The target was a DUF4160 domain-containing protein from Alphaproteobacteria.

Target sequence: MPRLHRLSATEIAMFFADHNPPHFHVLGREGAAQVRIDTLEVIASSGRIDLREGLDWAAENRPLLERKWAEYSGEGQ

Starting antibody Fv, numbered sequentially along each chain: VH: QVQLVQSGSELKKPGASVKVSCKASGYTFKYTAFHWVRQAPGQGLEWMGWISVVFIEPTYADDFKGRFVFSLDTSVSTAYLQISSLKAEDTAVYYCARSGEDGNNFHYWGQGTLVTVSS VL: DIVMTQSPLSLPVTPGEPASISCKSSQSLLDYFSGINFLAWYLQKPGQSPQLLIYWASNRASGVPDRFSGSGSGTDFTLKISRVEAEDVGVYYCKQEYYPYAFGQGTKLEIK

Predicted starting complex, target first:
Amino acid sequence: MPRLHRLSATEIAMFFADHNPPHFHVLGREGAAQVRIDTLEVIASSGRIDLREGLDWAAENRPLLERKWAEYSGEGQ
Amino acid sequence: QVQLVQSGSELKKPGASVKVSCKASGYTFKYTAFHWVRQAPGQGLEWMGWISVVFIEPTYADDFKGRFVFSLDTSVSTAYLQISSLKAEDTAVYYCARSGEDGNNFHYWGQGTLVTVSS
Amino acid sequence: DIVMTQSPLSLPVTPGEPASISCKSSQSLLDYFSGINFLAWYLQKPGQSPQLLIYWASNRASGVPDRFSGSGSGTDFTLKISRVEAEDVGVYYCKQEYYPYAFGQGTKLEIK
Repeated sequence: MPRLHRLSATEIAMFFADHNPPHFHVLGREGAAQVRIDTLEVIASSGRIDLREGLDWAAENRPLLERKWAEYSGEGQ
Repeated sequence: QVQLVQSGSELKKPGASVKVSCKASGYTFKYTAFHWVRQAPGQGLEWMGWISVVFIEPTYADDFKGRFVFSLDTSVSTAYLQISSLKAEDTAVYYCARSGEDGNNFHYWGQGTLVTVSS
Repeated sequence: DIVMTQSPLSLPVTPGEPASISCKSSQSLLDYFSGINFLAWYLQKPGQSPQLLIYWASNRASGVPDRFSGSGSGTDFTLKISRVEAEDVGVYYCKQEYYPYAFGQGTKLEIK
């Protein structure tokens, strides 16, 4: 799973060929979440995860996330 | 706890327009969306689309591209649904809905707004 | 788009008896990475807004009695009520929460 960005306590990551709505993952030591790119709503979460830093970063970096989704899903061709 | 309170019922003539409001109160998430759902009389639920709060960006289901406009006033935590060029088939209850914190299921629903379009 | 098909559309039930509602999707709702099926069930009681009953195919929402259970994976899902009570009357909808969202047609549960 490619890591796109490292934050203080979490990392932003994205899977290849994922079939969900366009989304990214926020990965922490004790939890993780799936977050949709277009609203920043949480799709699913598990464990203990502080999403504030990741969501704030994503709000400022949506074009990068959209581009990586297209690249990793094969839709950007 | 989030509450969604919608504006009152509307009686309109064909060709008019209507604007339905949905005010969120209590705890409100910055990273969320307001979803709109239509229910024509005696019919099922039909997802219309959503507007993201963080991007103030509407997305419409295919059948709702055109006369339906979602908007947002974040200063008062209120979403709006505007329907122009009203037709009799627009007669329905319109619900707003929002997801909870940990998933994309609709935990919060407004009470619904009946829009009646008749000559 | 993902089409959701419910059966039956009308379900008359004798109080105290079990009830079962089927929901089928035109595409898989299973996210293989997480193992989550993005399928929810809602109940709309007469004159009320819909309320969430089951999320992720099998998880009961807070406050939902344990006589309600959800099962299934991929494209085939079932809502079961082990013993129907009078307050269970209403219309039951499945909803795919994959993307874009879509509801089933609804199943009207009535007491015979």

None of these binders was made or tested, so all structures and binding effects are computed predictions.

The first mutant combined H:Lys30 to Arg with L:Tyr98 to Phe (H: and L: mark the antibody's heavy and light chains; target residues have no prefix). The lysine had grazed Asp56, and the tyrosine had rested on His19. The pair was expected to reduce affinity and was dropped. H:Arg30 formed a salt bridge with Asp56 and L:Phe98 stayed on His19, so the contacts did not explain the loss.

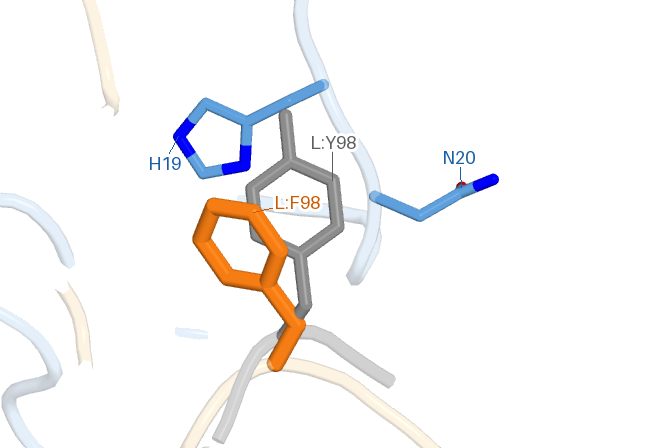
L:Tyr98 to Phe beside the target's His19 and Asn20, with the old side chain gray, the new one orange and target residues blue. Only one of the repeated predictions is pictured each time, with dashes for its possible hydrogen bonds; the discussion ignores those that don't recur across predictions.

Next came H:Tyr31 to Asp with L:Phe38 to Leu. The CDR-H1 tyrosine had packed against Leu40 and Leu55 and hydrogen-bonded to Asp56, while the CDR-L1 phenylalanine had covered Ile43 and Ala44. Affinity was expected to fall sharply. No reliable binding mode emerged, perhaps because two rings had left hydrophobic patches and a carboxylate had arrived near Asp56.

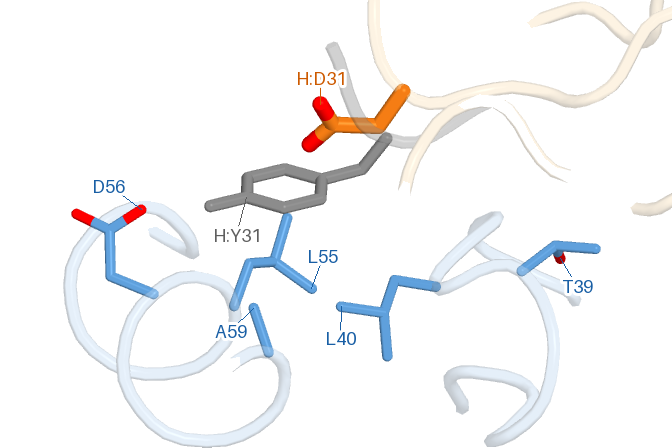
H:Tyr31 to Asp, overlaid on the earlier pose, with Leu40, Leu55 and Asp56.

H:Phe55 to Asp changed a CDR-H2 ring that lay against Asp38, Leu40, Ala59 and Arg62. This mutation was expected to reduce affinity greatly, and the antibody could not be placed with confidence. Aspartate probably could not replace the nonpolar packing, and Asp38 may have repelled it despite the nearby arginine.

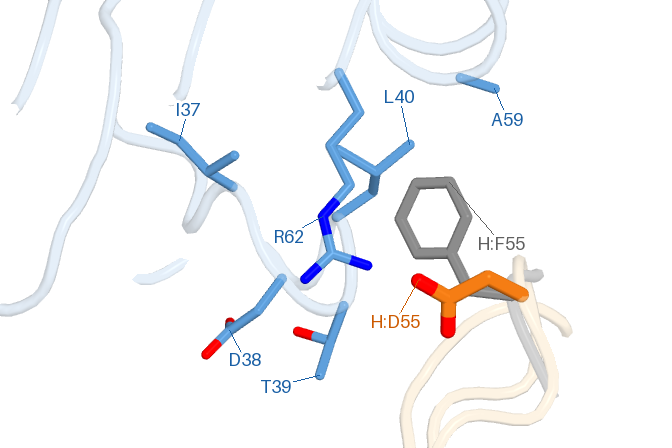
H:Phe55 to Asp, overlaid on the earlier pose, with Asp38, Leu40, Ala59 and Arg62.

L:Ile36 to Thr was paired with L:Tyr101 to Trp. The isoleucine had only brushed Ala44, whereas the tyrosine had hydrogen-bonded to Arg36. A large drop in affinity was expected, and the complex had no dependable pose. Tryptophan is bulkier and lacks the hydroxyl that likely engaged the arginine, though the two mutations could not be separated.

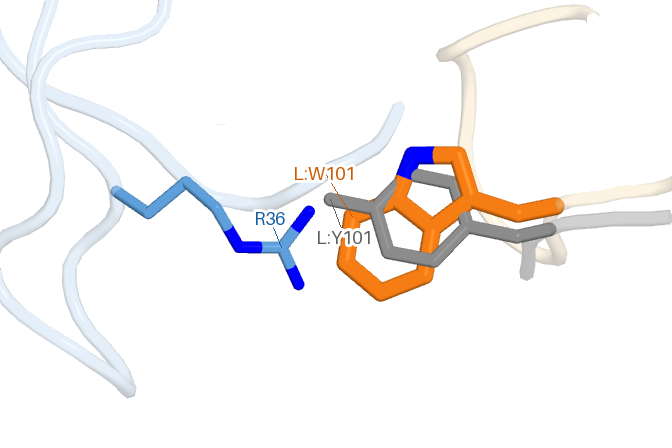
L:Tyr101 to Trp beside Arg36.

H:Lys30 to Tyr and L:Tyr98 to Leu revisited the lysine at the edge of Asp56 and the ring on His19. Together they were expected to reduce affinity severely. H:Tyr30 just reached Arg52, and L:Leu98 only skimmed His19, Asn20 and Pro21. Weaker contact with that loop may have mattered, as may the lost positive charge near Asp56.

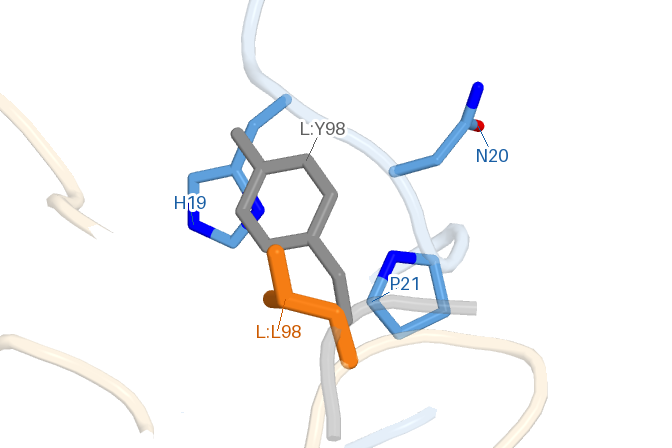
L:Tyr98 to Leu with His19, Asn20 and Pro21.

Still on the starting design, H:Val54 to Pro came with H:Gly103 to Ala. The valine had sat against Leu40, and the CDR-H3 glycine had lightly touched Val42 and Ile43. This mutant was expected to enhance affinity and became the running best, carrying both mutations forward. H:Pro54 packed on Thr39 as well as Leu40, while H:Ala103 kept the same faint contacts. Both mutations restrict backbone motion and may have steadied their loops, but neither was tried alone.

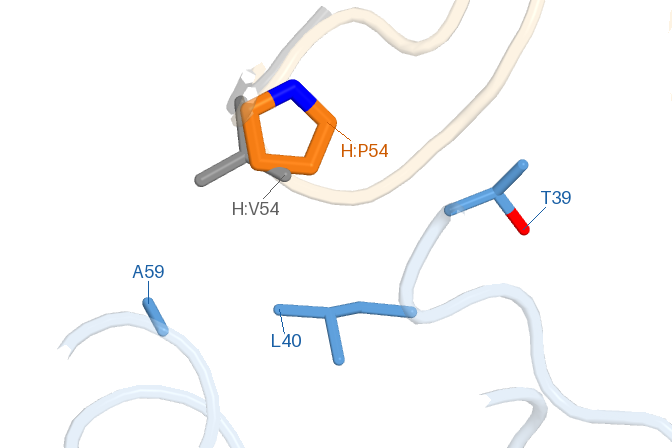
H:Val54 to Pro with Thr39, Leu40 and Ala59.

In that background, H:Tyr31 to His replaced a ring that now touched Leu40, Leu55, Asp56 and Ala59. The expected result was a steep reduction in affinity. Histidine kept the hydrogen bond to Asp56 but packed only on Leu55, and L:Tyr98 lost a contact with Asn20. The hydrogen bond apparently was not enough without tyrosine's broader surface.

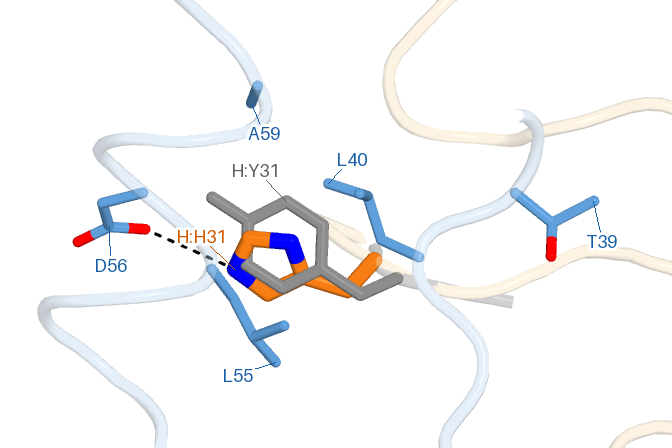
H:Tyr31 to His with Leu40, Leu55, Asp56 and Ala59.

The next mutant carried H:Asp102 to Met and L:Asp31 to Ser. The heavy-chain aspartate had made a backbone-to-backbone hydrogen bond with Ser45, and the light-chain one had hydrogen-bonded to Gln34. These were expected to reduce affinity substantially. H:Met102 still bonded to Ser45 and also packed on Leu51, but L:Ser31 hardly reached Gln34. Losing the Gln34 bond was a plausible cause, although the methionine could also have been responsible.

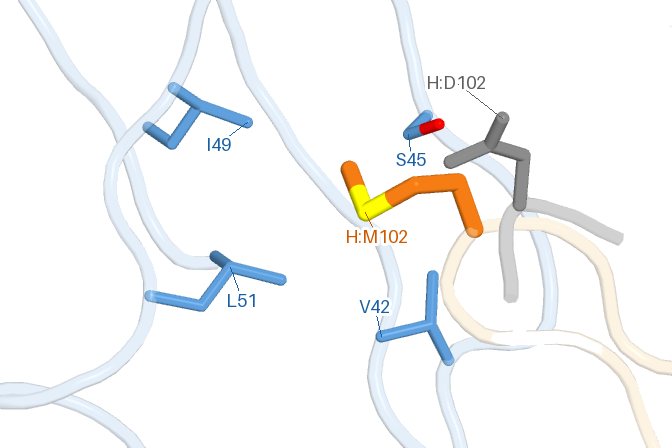
H:Asp102 to Met with Val42, Ser45, Ile49 and Leu51.

L:Phe33 to Trp and L:Tyr98 to Gln altered rings resting on Phe15 and Asn20, respectively. Expected affinity was about unchanged, so the running best stood. The tryptophan touched Met1 as well as Phe15, and the glutamine lay against His19 and hydrogen-bonded to it. Either both positions were tolerant or the effects cancelled.

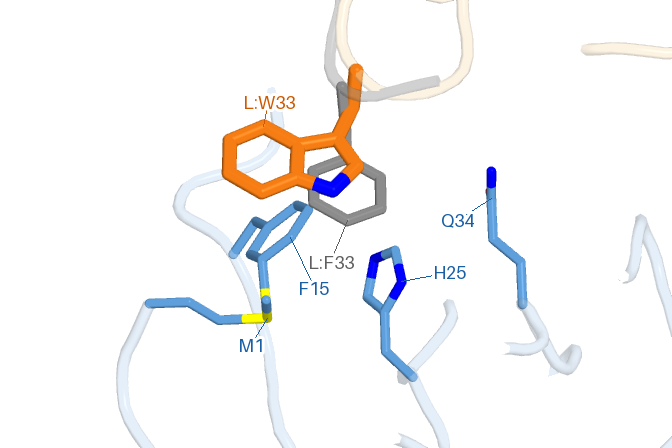
L:Phe33 to Trp with Met1, Phe15, His25 and Gln34.

Then L:Phe33 to Tyr was combined with L:Tyr99 to Arg, where the old residues had packed on Phe15 and Pro21. The combination was expected to reduce affinity. L:Tyr33 stayed on Phe15, but L:Arg99 merely grazed Asn20, and L:Tyr101 lost its hydrogen bond to Arg36. The new arginine was the likelier culprit, since it put a positive charge near Arg36.

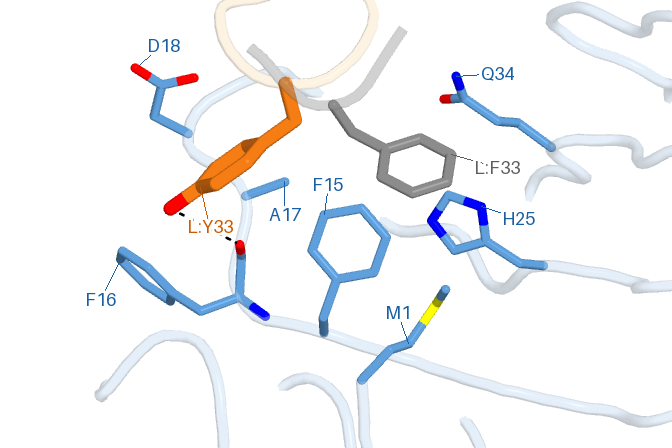
L:Phe33 to Tyr with Met1, Phe15, Asp18, His25 and Gln34.

H:Asp102 to Ser changed only the residue whose backbone paired with Ser45. It was expected to leave affinity much as it was, and was not kept. Serine preserved the pairing and added another hydrogen bond to Ser45, while L:Tyr98 slipped off Asn20. A main-chain contact would explain why the negative charge seemed dispensable.

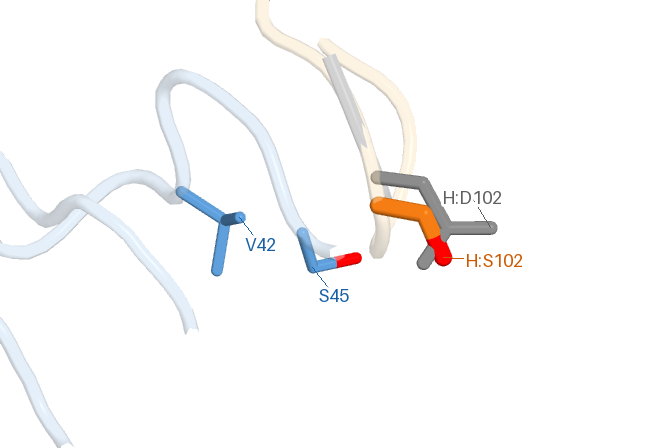
H:Asp102 to Ser with Val42 and Ser45.

L:Tyr99 to Phe removed the hydroxyl from the ring on Pro21. No real change in affinity was expected, and the running best held. The phenylalanine made no persistent target contact, while H:Ala33 gained one with Glu41. The Pro21 contact was probably minor, or its loss was offset.

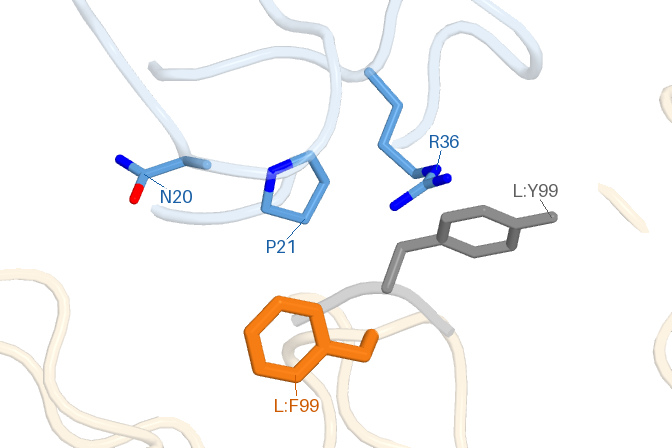
L:Tyr99 to Phe with Asn20, Pro21 and Arg36.

H:Phe55 to Met was tried with H:Asp102 to Trp, changing the ring against Asp38, Leu40, Ala59 and Arg62 along with the backbone partner of Ser45. This was expected to reduce affinity heavily, and no convincing complex was found. Flexible methionine may have been a poor substitute for a flat ring, or tryptophan may have crowded CDR-H3.

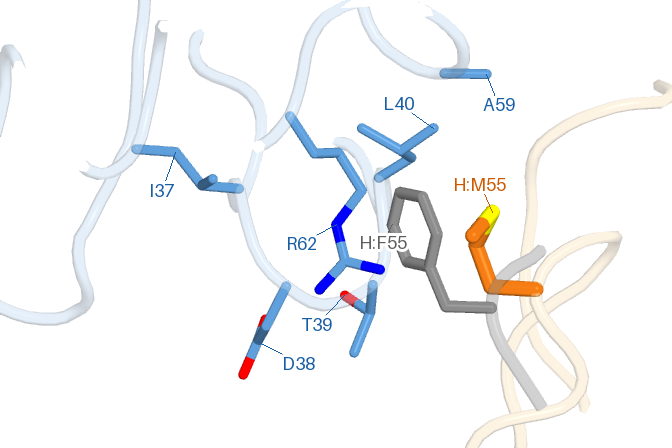
H:Phe55 to Met with Asp38, Leu40, Ala59 and Arg62.

L:Phe33 to Gly removed the side chain that lay on Phe15. Affinity was expected to stay roughly level, and the mutation was not carried forward. Glycine had no lasting contact with the target, and L:Tyr98 again left Asn20. Since even deleting the ring was tolerated, it probably contributed little.

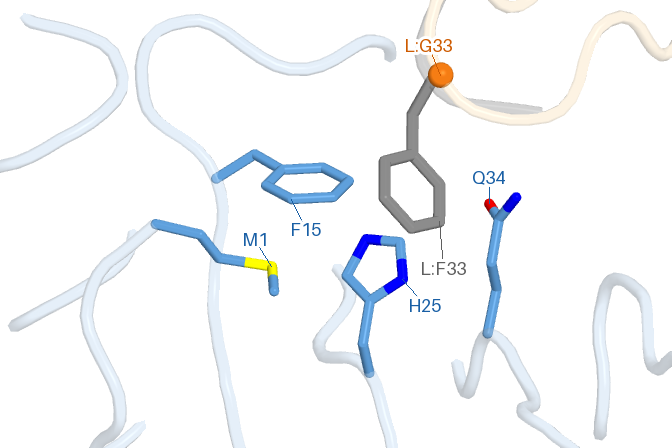
L:Phe33 to Gly with Met1, Phe15, His25 and Gln34.

H:Tyr31 to Val returned to the residue that spanned Leu40, Leu55 and Ala59 and bonded to Asp56. Here affinity was expected to be greatly reduced, with no trustworthy pose. Valine is hydrophobic, but it was presumably too short to cover the patch, and its side chain cannot hydrogen-bond.

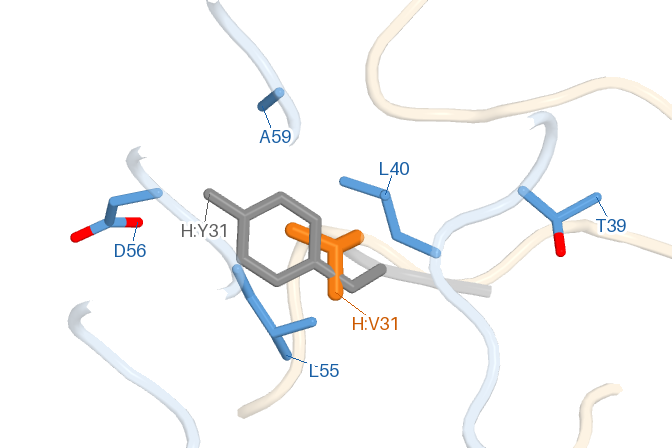
H:Tyr31 to Val with Leu40, Leu55, Asp56 and Ala59.

H:Tyr31 to Thr and H:Phe55 to Thr replaced both rings that shared Leu40 and Ala59. The double mutant was expected to reduce affinity drastically, and its placement was uncertain. Two small polar side chains probably left that surface uncovered, in line with the earlier single mutants at each position.

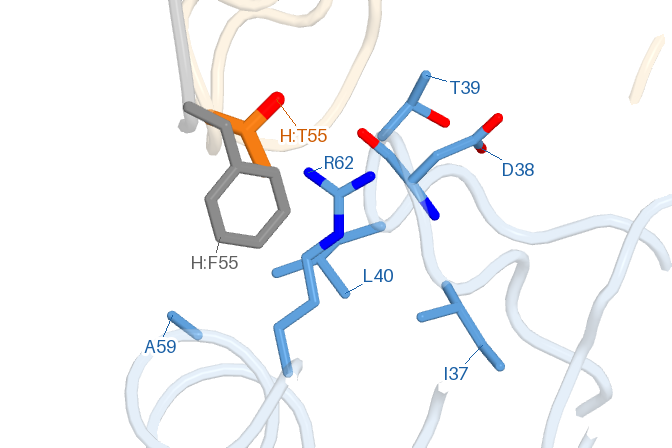
H:Phe55 to Thr, overlaid on the earlier pose, with Asp38, Leu40, Ala59 and Arg62.

H:Trp50 to Gln changed a CDR-H2 ring that had packed on Arg36, Asp38 and Thr39. It was expected to enhance affinity and became the running best. Glutamine hydrogen-bonded to both Arg36 and Asp38, while H:Ala33 gained contact with Glu41 and L:Tyr98 lost Asn20. An amide can both accept and donate hydrogen bonds, which likely suited these oppositely charged residues better than a bulky indole did.

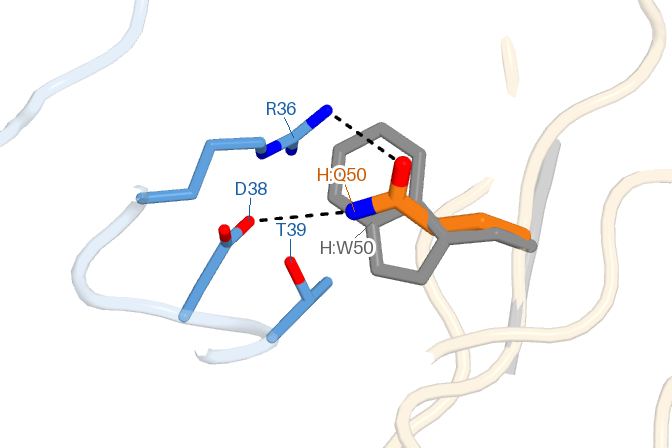
H:Trp50 to Gln with Arg36, Asp38 and Thr39.

The best design overall carried H:Trp50 to Gln, H:Val54 to Pro and H:Gly103 to Ala. It had a confidently modelled interface and was expected to have much higher affinity than the start.

Final sequence: VH: QVQLVQSGSELKKPGASVKVSCKASGYTFKYTAFHWVRQAPGQGLEWMGQISVPFIEPTYADDFKGRFVFSLDTSVSTAYLQISSLKAEDTAVYYCARSGEDANNFHYWGQGTLVTVSS VL: DIVMTQSPLSLPVTPGEPASISCKSSQSLLDYFSGINFLAWYLQKPGQSPQLLIYWASNRASGVPDRFSGSGSGTDFTLKISRVEAEDVGVYYCKQEYYPYAFGQGTKLEIK

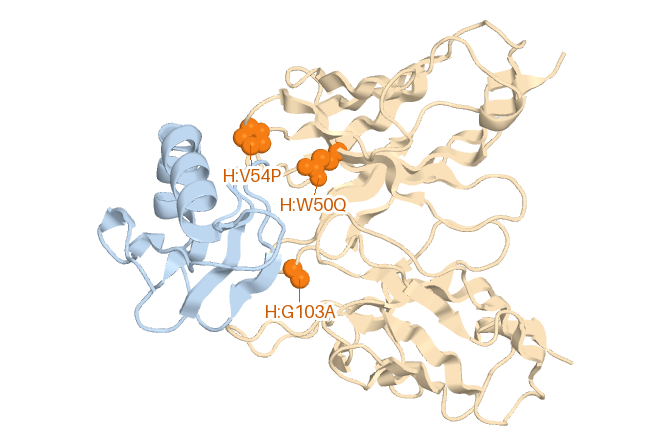
The whole final complex, with the target pale blue, the binder pale orange and the mutated side chains as orange spheres.

For this target, the predictions favored large aromatics over Leu40, Leu55 and Ala59: H:Tyr31, which also bonded to Asp56, and H:Phe55. Beside them, the charged Arg36 and Asp38 were better served by the neutral amide of H:Gln50 than by tryptophan. H:Pro54 and H:Ala103 were favored as a pair.

The final model also placed H:Glu57 against Arg62, H:His35 and H:Ser99 against Glu41, and the CDR-H3 backbone along Val42, Ile43 and Ser45. These side chains were never varied, except at H:102 and H:103. On weaker evidence from double mutants, the predictions favored keeping L:Tyr101 for Arg36, L:Asp31 for Gln34 and L:Phe38 for Ile43 and Ala44. L:Phe33 was permissive, H:102 accepted serine and L:99 accepted phenylalanine. The main things to avoid were smaller or acidic side chains at H:31 and H:55 and, less certainly, bulk at H:102 or a positive charge at L:99.